# Mutations at the interface of a minibinder with integration host factor

The target is integration host factor, with the sequence: MADKSLNKTELVAKIAASTGQSQATVDGVLGGFFDALAESVGNDVKVSIPGWLAVERTHRAARTGRNPQTGATIEIAAGYSVKVSAGSKLKAAAK

The starting minibinder has the sequence: SKEEREKKERIFDKYLEKILVELFKAGVPLKDQGELLALFEDWILSDFSEDGEKEFLSFAREIVKKYNLSESLYNFLASIVEKAKEEQ

A model of the two together, with the target as the first chain:
């Protein structure tokens, strides 16, 4: 069967099998990982795992846009977003 | 990096005027035009995240429904998302 995704439960089972740990243990550690990511991002702390991934909050500065046909301007408010980026080992695996 | 950030800003700027022209043409209120563009920029700055894309397109769909606008506006915005992805 061509299943093109792993959900969280399937990923936990896969990690448990490869590490010899219980699924409960893996699930608990993964939950702690997500909690740490959320806390770090919320405090503007980048989480970087060299080779694999980085997660950080990004800031978007306020700016204005101008409609070239009417001359009308609009305001684009400042804000925050979250960036997740792949590291070199993960990119290489995709080749 | 500062270089990656500047590239993303240039990608946003490339599409900014195109989007504004079509939003005005479709009759989208100026406040909603600003919010759409903020979501578009957020998506680009999040390194073209799947969640950012969904948020942008979901709001675009909401605007089309709220103001009873043409589906062509949504299709245009969806096409801009695809074009911007090709720029990364």
């Amino acid at each position: 069967m061509a299943d093109k995704s792993l959900n969280k439960t399937e990923l936990v089972a896969k990690i448990a099998a490869s590490t010899g740990q219980s699924q409960a243990t893996v699930d608990g550690v993964l939950g702690g990982f997500f909690d740490a990511l959320a806390e770090s991002v919320g405090n503007d702390v980048k989480v970087s795992i060299p080779g694999w991934l980085a997660v950080e909050r990004t800031h978007r500065a306020a700016r204005t846009g101008r409609n070239p046909q009417t001359g009308a301007t609009i305001e684009i408010a400042a804000g925050y977003s979250v960036k997740v980026s792949a590291g070199s080992k993960l990119k290489a695996a995709a080749k | 990096s500062k270089e990656e950030r500047e590239k993303k800003e240039r990608i946003f700027d490339k599409y900014l005027e195109k989007i504004l022209v079509e939003l005005f043409k479709a009759g989208v209120p100026l406040k909603d035009q600003g919010e759409l563009l903020a979501l578009f920029e957020d998506w680009i700055l999040s390194d073209f995240s799947e969640d950012g894309e969904k948020e942008f397109l979901s709001f675009a769909r909401e605007i089309v429904k709220k103001y009873n606008l043409s589906e062509s506006l949504y299709n245009f915005l969806a096409s801009i998302v695809e074009k911007a992805k090709e720029e990364q």

All structures and binding outcomes described here are computational estimates, and none has been measured.

## Helix 1 and the loop after helix 2

The first mutant carries D47Q, in a binder loop. The contacts of D47 are unknown, because the starting design cannot be placed reliably on the target. The predicted verdict on D47Q is that binding holds steady. The mutant cannot be placed either, so exchanging the acid for an amide says little about this position, and the starting sequence remains the working design.

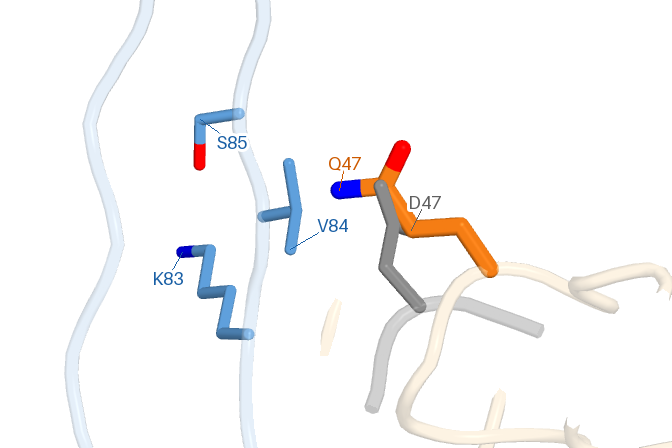
The D47Q site, with the old side chain in gray, the new one in orange and target K83, V84 and S85 in blue. Here and below, any dashes link polar atoms that lie close in one sampled model; the text counts only contacts that most of the models share.

L20I alters a leucine in helix 1 whose partners are likewise undefined. In a word, the prediction is better. The binder now adopts a definite position, with I20 lying against target G65, R66, N67 and I74. Isoleucine is about as hydrophobic as leucine but branches closer to the backbone, a shape that may fit these strands more closely. L20I enters the working design.

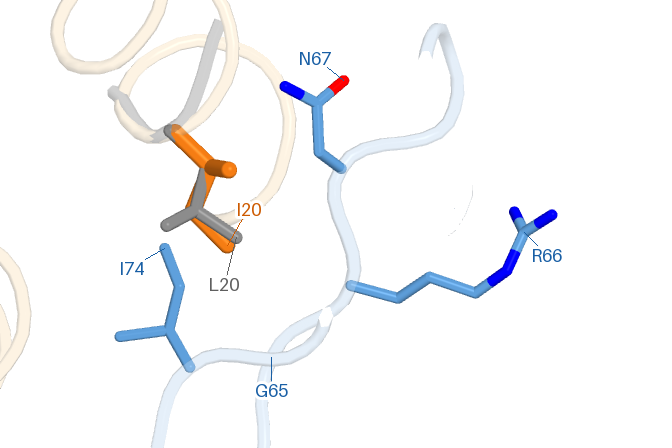
L20I beside target G65, R66, N67 and I74.

R5V removes a helix 1 arginine that forms a hydrogen bond with the backbone of target H59. The mutant's affinity is estimated to be close to that of the working design. Valine makes no lasting contact with the target, which suggests that the hydrogen bond contributes little on balance. R5 is retained.

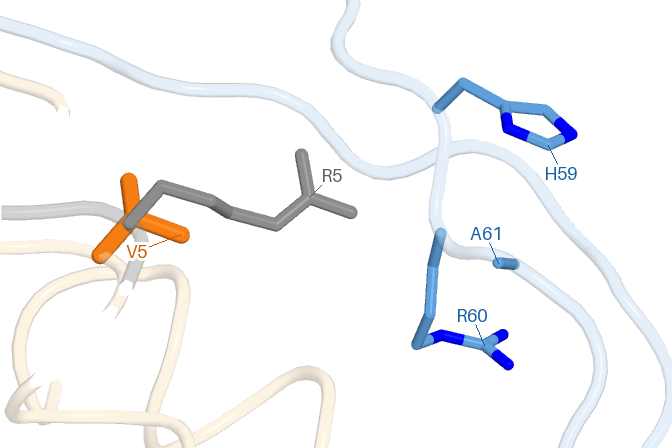
R5V with target H59, R60 and A61.

F24G removes from helix 1 an aromatic ring that rests on target N67, A72 and I74. Against the working design, the mutant is predicted to bind better. G24 only grazes N67, and binder V21 loses its contact with target Q69, but L30 in helix 2 now meets target A72 and I74. The ring may have been keeping helix 2 from this surface. F24G is carried forward.

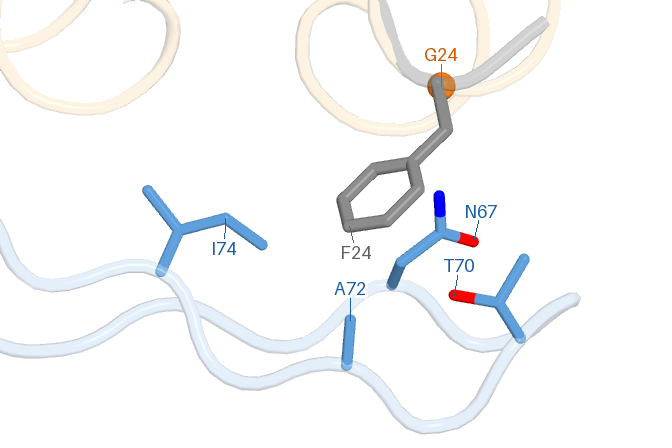
F24G among target N67, T70, A72 and I74.

## Helix 2 and the target's strands

L37E replaces a helix 2 leucine that lies against target I76. The computed verdict is that binding worsens sharply. The mutant has no reliable position on the target, probably because a carboxylate must shed water to sit against isoleucine and finds no compensating charge there. The working design keeps L37.

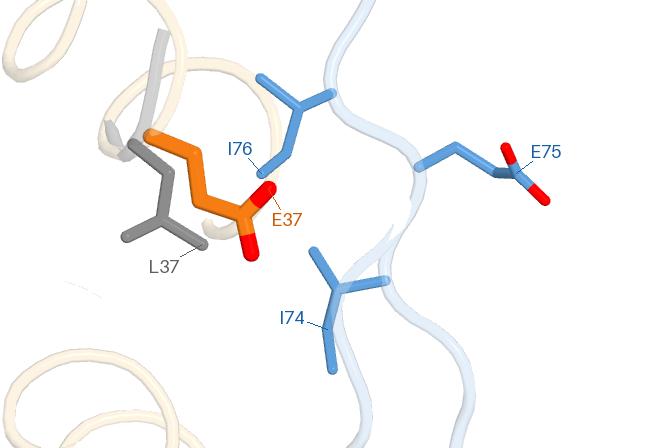
L37E, laid onto the earlier design's pose, with target I74, E75 and I76.

The next mutant combines E17S in helix 1 with D42L in helix 2. Binder E17 leans on target P68, while D42 lies along target R60 and forms a salt bridge with it. The predicted result, in a word, is worse. S17 has no persistent contact, and L42 still touches R60 but cannot pair with its charge. Binder V21 regains target Q69, and binder L30 loses target A72. The missing salt bridge is a plausible cause, although this mutant alone cannot separate the two mutations. Neither is kept.

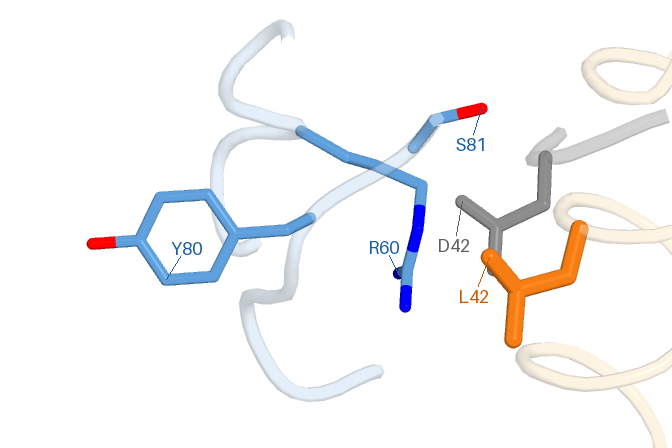
D42L with target R60, Y80 and S81.

E41M changes a helix 2 glutamate that rests on target R60 and forms a salt bridge with target R63. The estimated affinity stays near that of the working design. Methionine gives up the bridge but keeps the contact with R60, so either the bridge matters little or the flexible nonpolar chain makes up for it. The working design is unchanged.

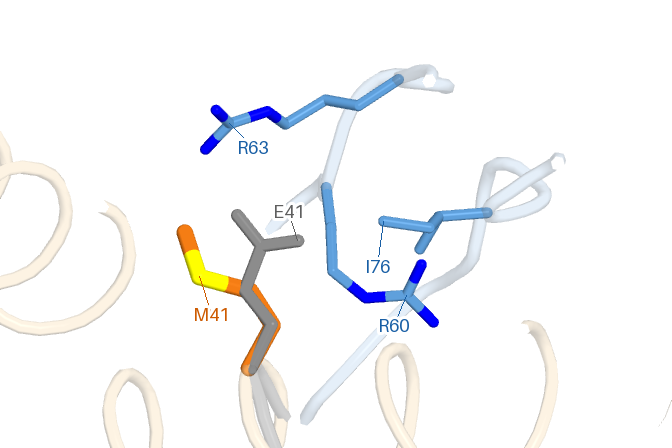
E41M beside target R60, R63 and I76.

S46T adds a methyl group at the end of helix 2, where serine only brushes target V82. Compared with the working design, the mutant is expected to bind better. T46 lies against target K83, and further contacts appear between binder V21 and target Q69, binder A38 and target R60, and binder D47 and target K83. Their spread suggests that the whole binder settles a little differently. S46T is adopted.

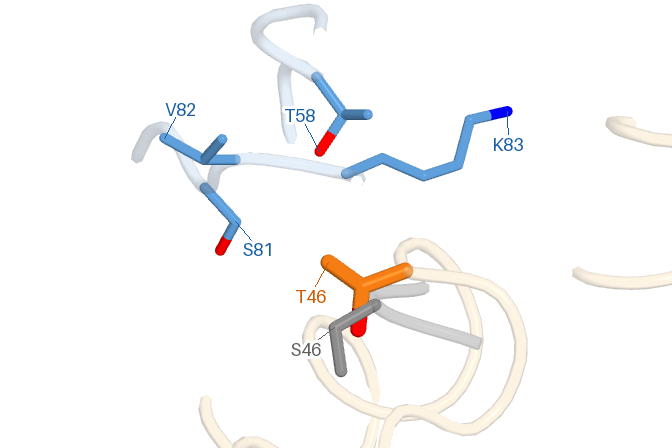
S46T with target T58, S81, V82 and K83.

## Helices 1 and 4

E6A shortens a helix 1 glutamate that has no regular partner on the target. The modelled verdict is steady binding. Alanine makes no lasting contact either, and both residues suit a helix, which probably explains the indifference. E6 stays.

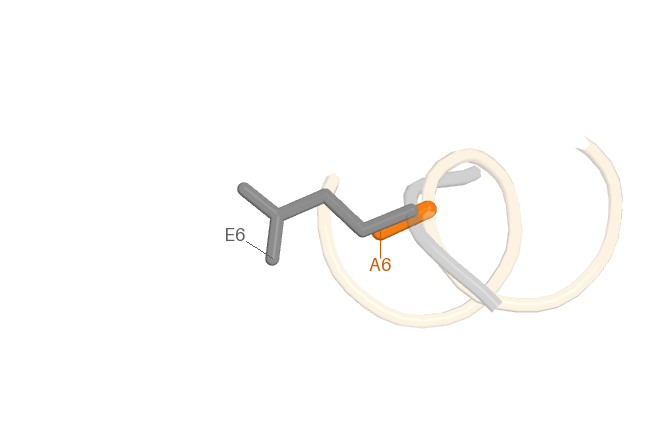
The E6A site, with no target residue near enough to be drawn.

E17S is now made alone, removing the glutamate that leans on target P68. One word sums up the prediction: neutral. Serine loses that contact at no evident cost and is not adopted. This points to D42L as the harmful half of the earlier double mutant, although the working design has since gained S46T.

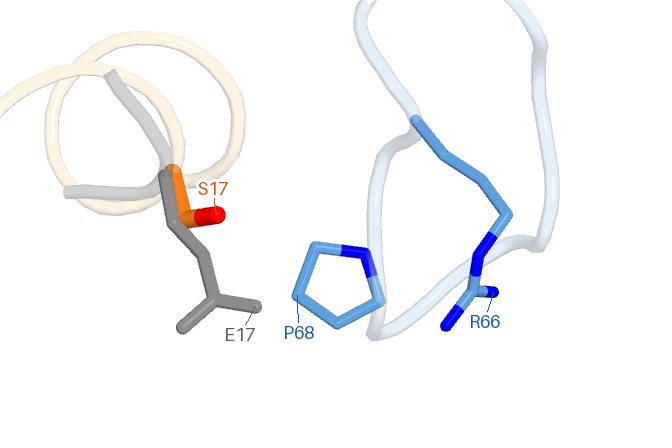
E17S near target R66 and P68.

L16E replaces a helix 1 leucine that makes only glancing contact with target R63 and I76. Its affinity is estimated to be far lower than that of the working design. The binder can no longer be placed with confidence, even though R63 might have offered a salt bridge. Such light contacts do not explain so large a loss; leucine may support the binder's own fold, or a charge may be poorly tolerated near target I76. L16 is kept.

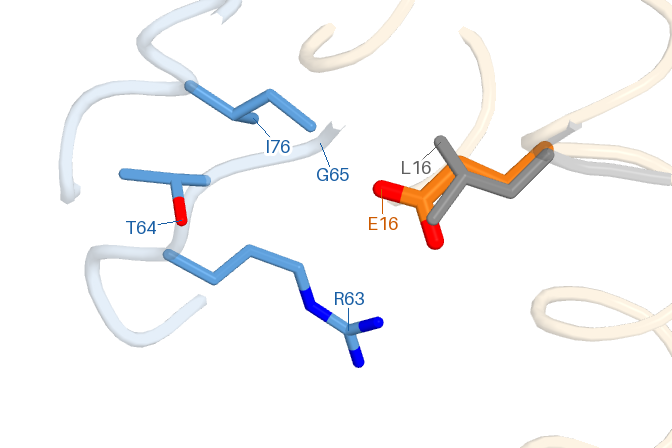
L16E, laid onto the earlier design's pose, with target R63, T64, G65 and I76.

E87D shortens an acidic residue in helix 4 that has no stable contact with the target. Relative to the working design, the mutant is predicted to bind about equally well. Aspartate also finds no partner and preserves the charge, so the interface presumably experiences little change. The mutation is set aside.

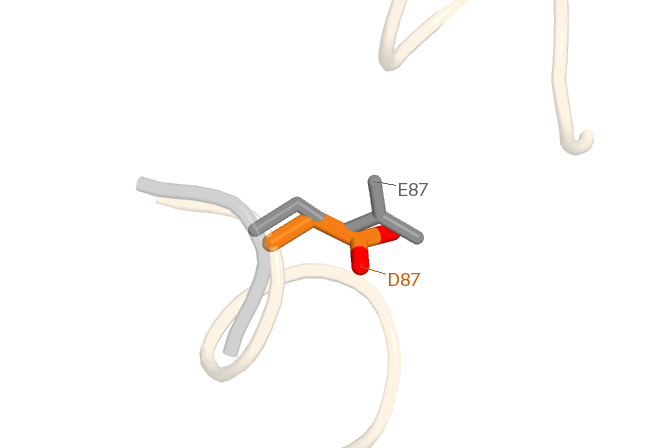
The E87D site, with no target residue close enough to show.

## Helix 2 opposite target R60 and I74

E41H returns to the binder glutamate that touches target R60 and pairs with target R63. The predicted verdict is that binding worsens. Histidine still touches R60 but lacks the salt bridge, and binder A38 and D42 no longer pack against R60. Since methionine loses the same bridge without penalty, the likelier cause is that the rigid ring disturbs the fit around this arginine. E41H is rejected.

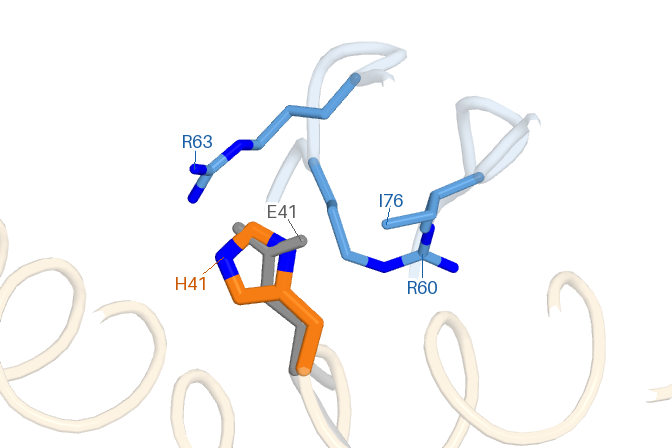
E41H beside target R60, R63 and I76.

L30T and E41M are then introduced together in helix 2. Binder L30 covers target A72 and I74, and E41 has its contacts with target R60 and R63. In a word, the computed outcome is better. T30 retains only I74 and M41 only R60, while binder F12 gains a contact with target I76 and binder D42 loses a hydrogen bond to target S81. A small shift may improve the hydrophobic fit around I76. E41M alone is neutral in an earlier design, but L30T has no separate test, so the gain is assigned to the pair. Both join the working design.

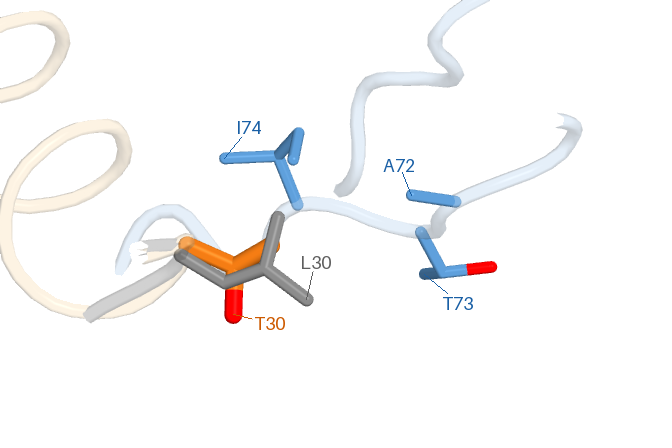
L30T with target A72, T73 and I74.

## Contacts around target P68, K83 and R60

E17Y puts an aromatic ring in place of the helix 1 glutamate on target P68. The mutant's estimated affinity is similar to that of the working design. Tyrosine only skims target R66 and P68, while binder I20 trades its contact with R66 for a backbone hydrogen bond to target N67. These changes may be minor or may cancel, and E17 remains.

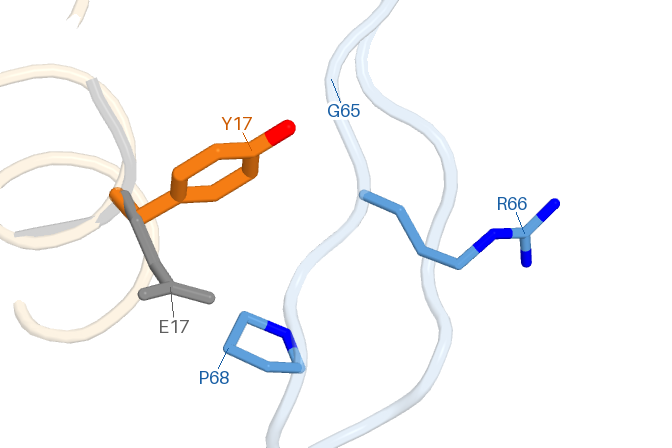
E17Y near target G65, R66 and P68.

I20W enlarges the helix 1 isoleucine seated against target G65, R66, N67 and I74. Set against the working design, the mutant is predicted to bind worse. Tryptophan keeps G65 and I74 and forms a backbone hydrogen bond with N67, but no longer packs against R66 or N67. As isoleucine also outperforms leucine, the site appears to select for shape more than hydrophobic bulk. I20 is retained.

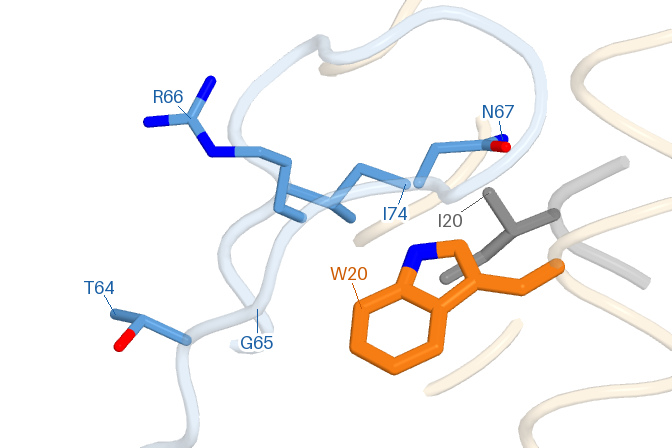
I20W among target T64, G65, R66, N67 and I74.

D47N neutralizes the loop aspartate, which now lies against target K83 and forms a salt bridge with it. The computed verdict is weaker binding. Asparagine still touches K83 and gains a hydrogen bond to target S85, but the bridge is gone. Binder F12 also leaves target I76, and binder A38 loses both its packing and its backbone hydrogen bond with target R60. The charge pair may therefore help to align the binder. D47Q presumably shows no such cost because the starting design has no defined binding mode to disturb. D47 stays.

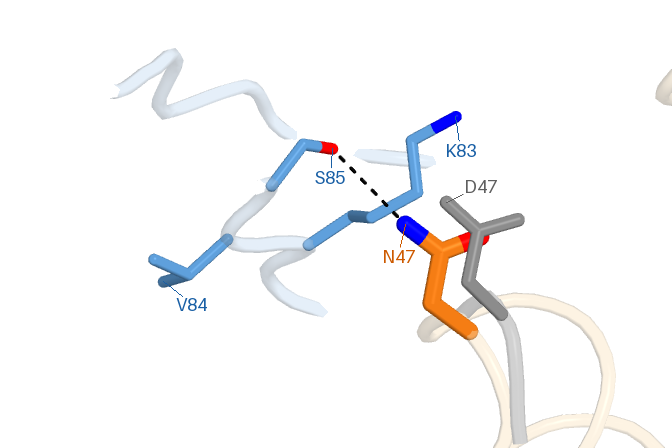
D47N with target K83, V84 and S85.

E17I substitutes a branched hydrophobic residue for the binder glutamate against target P68. Affinity is estimated to remain close to that of the working design. Isoleucine preserves the P68 contact, while binder I20 loses target R66. Together with serine and tyrosine, this suggests that position 17 has little chemical preference. The mutation is not carried forward.

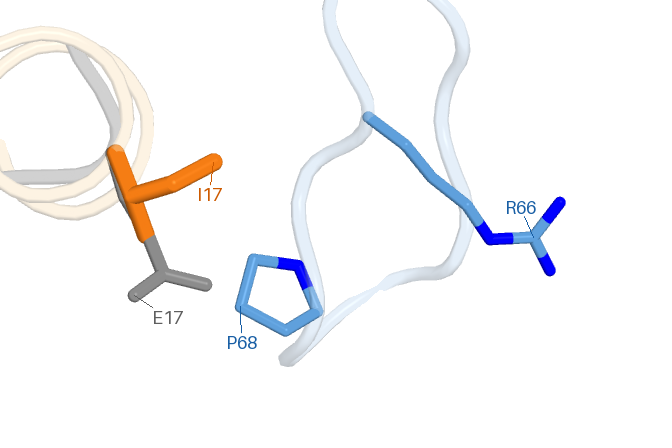
E17I near target R66 and P68.

L45R replaces a helix 2 leucine that rests on target R60. Versus the working design, the mutant is expected to bind worse. R45 gives up that packing and forms a hydrogen bond with the backbone of target H59, while binder R5 loses its own bond to that backbone. The mutation thus seems to exchange one hydrogen bond for another while sacrificing a nonpolar contact and bringing positive charge near R60. L45 is kept.

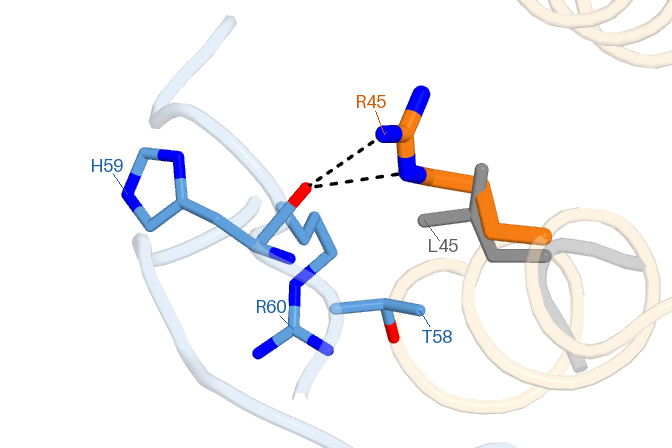
L45R beside target T58, H59 and R60.

## The interface as a whole

The best design carries L20I, F24G, L30T, E41M and S46T. It is predicted to bind far better than the starting design, and its interface is modelled with confidence.

Its sequence is: SKEEREKKERIFDKYLEKIIVELGKAGVPTKDQGELLALFMDWILTDFSEDGEKEFLSFAREIVKKYNLSESLYNFLASIVEKAKEEQ

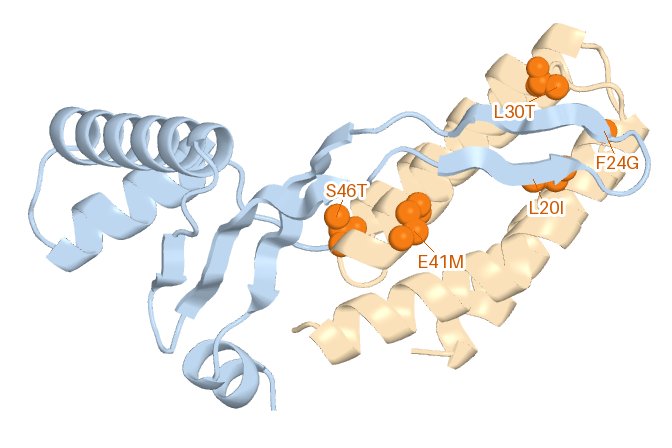
The final complex, with the target in pale blue, the binder in pale orange and the side chains that differ from the start as orange spheres.

The predictions favor a binder that covers the target's strands with two helices and presents uncharged, well-fitting side chains to target I74 and I76. Binder I20, T30 and Q33 meet I74, while F12 and L37 meet I76. Isoleucine is preferred to leucine or tryptophan at position 20, and glycine to phenylalanine at position 24.

Around target R60, they favor nonpolar packing from binder A38, M41 and L45, with methionine helping only in combination with T30. Acidic residues complement the target's positive charges: binder D42 pairs with R60, D47 with K83 and the untested D13 with R63. Threonine is preferred to serine at position 46, although it has no steady target contact in the final model. Binder positions 5, 6, 17 and 87 tolerate the substitutions tried.

The changes to avoid most are glutamate at binder positions 16 and 37, which cause the largest predicted losses. The predictions also argue against histidine at 41, arginine at 45, and removal of the negative charge at 47 or, less certainly, at 42.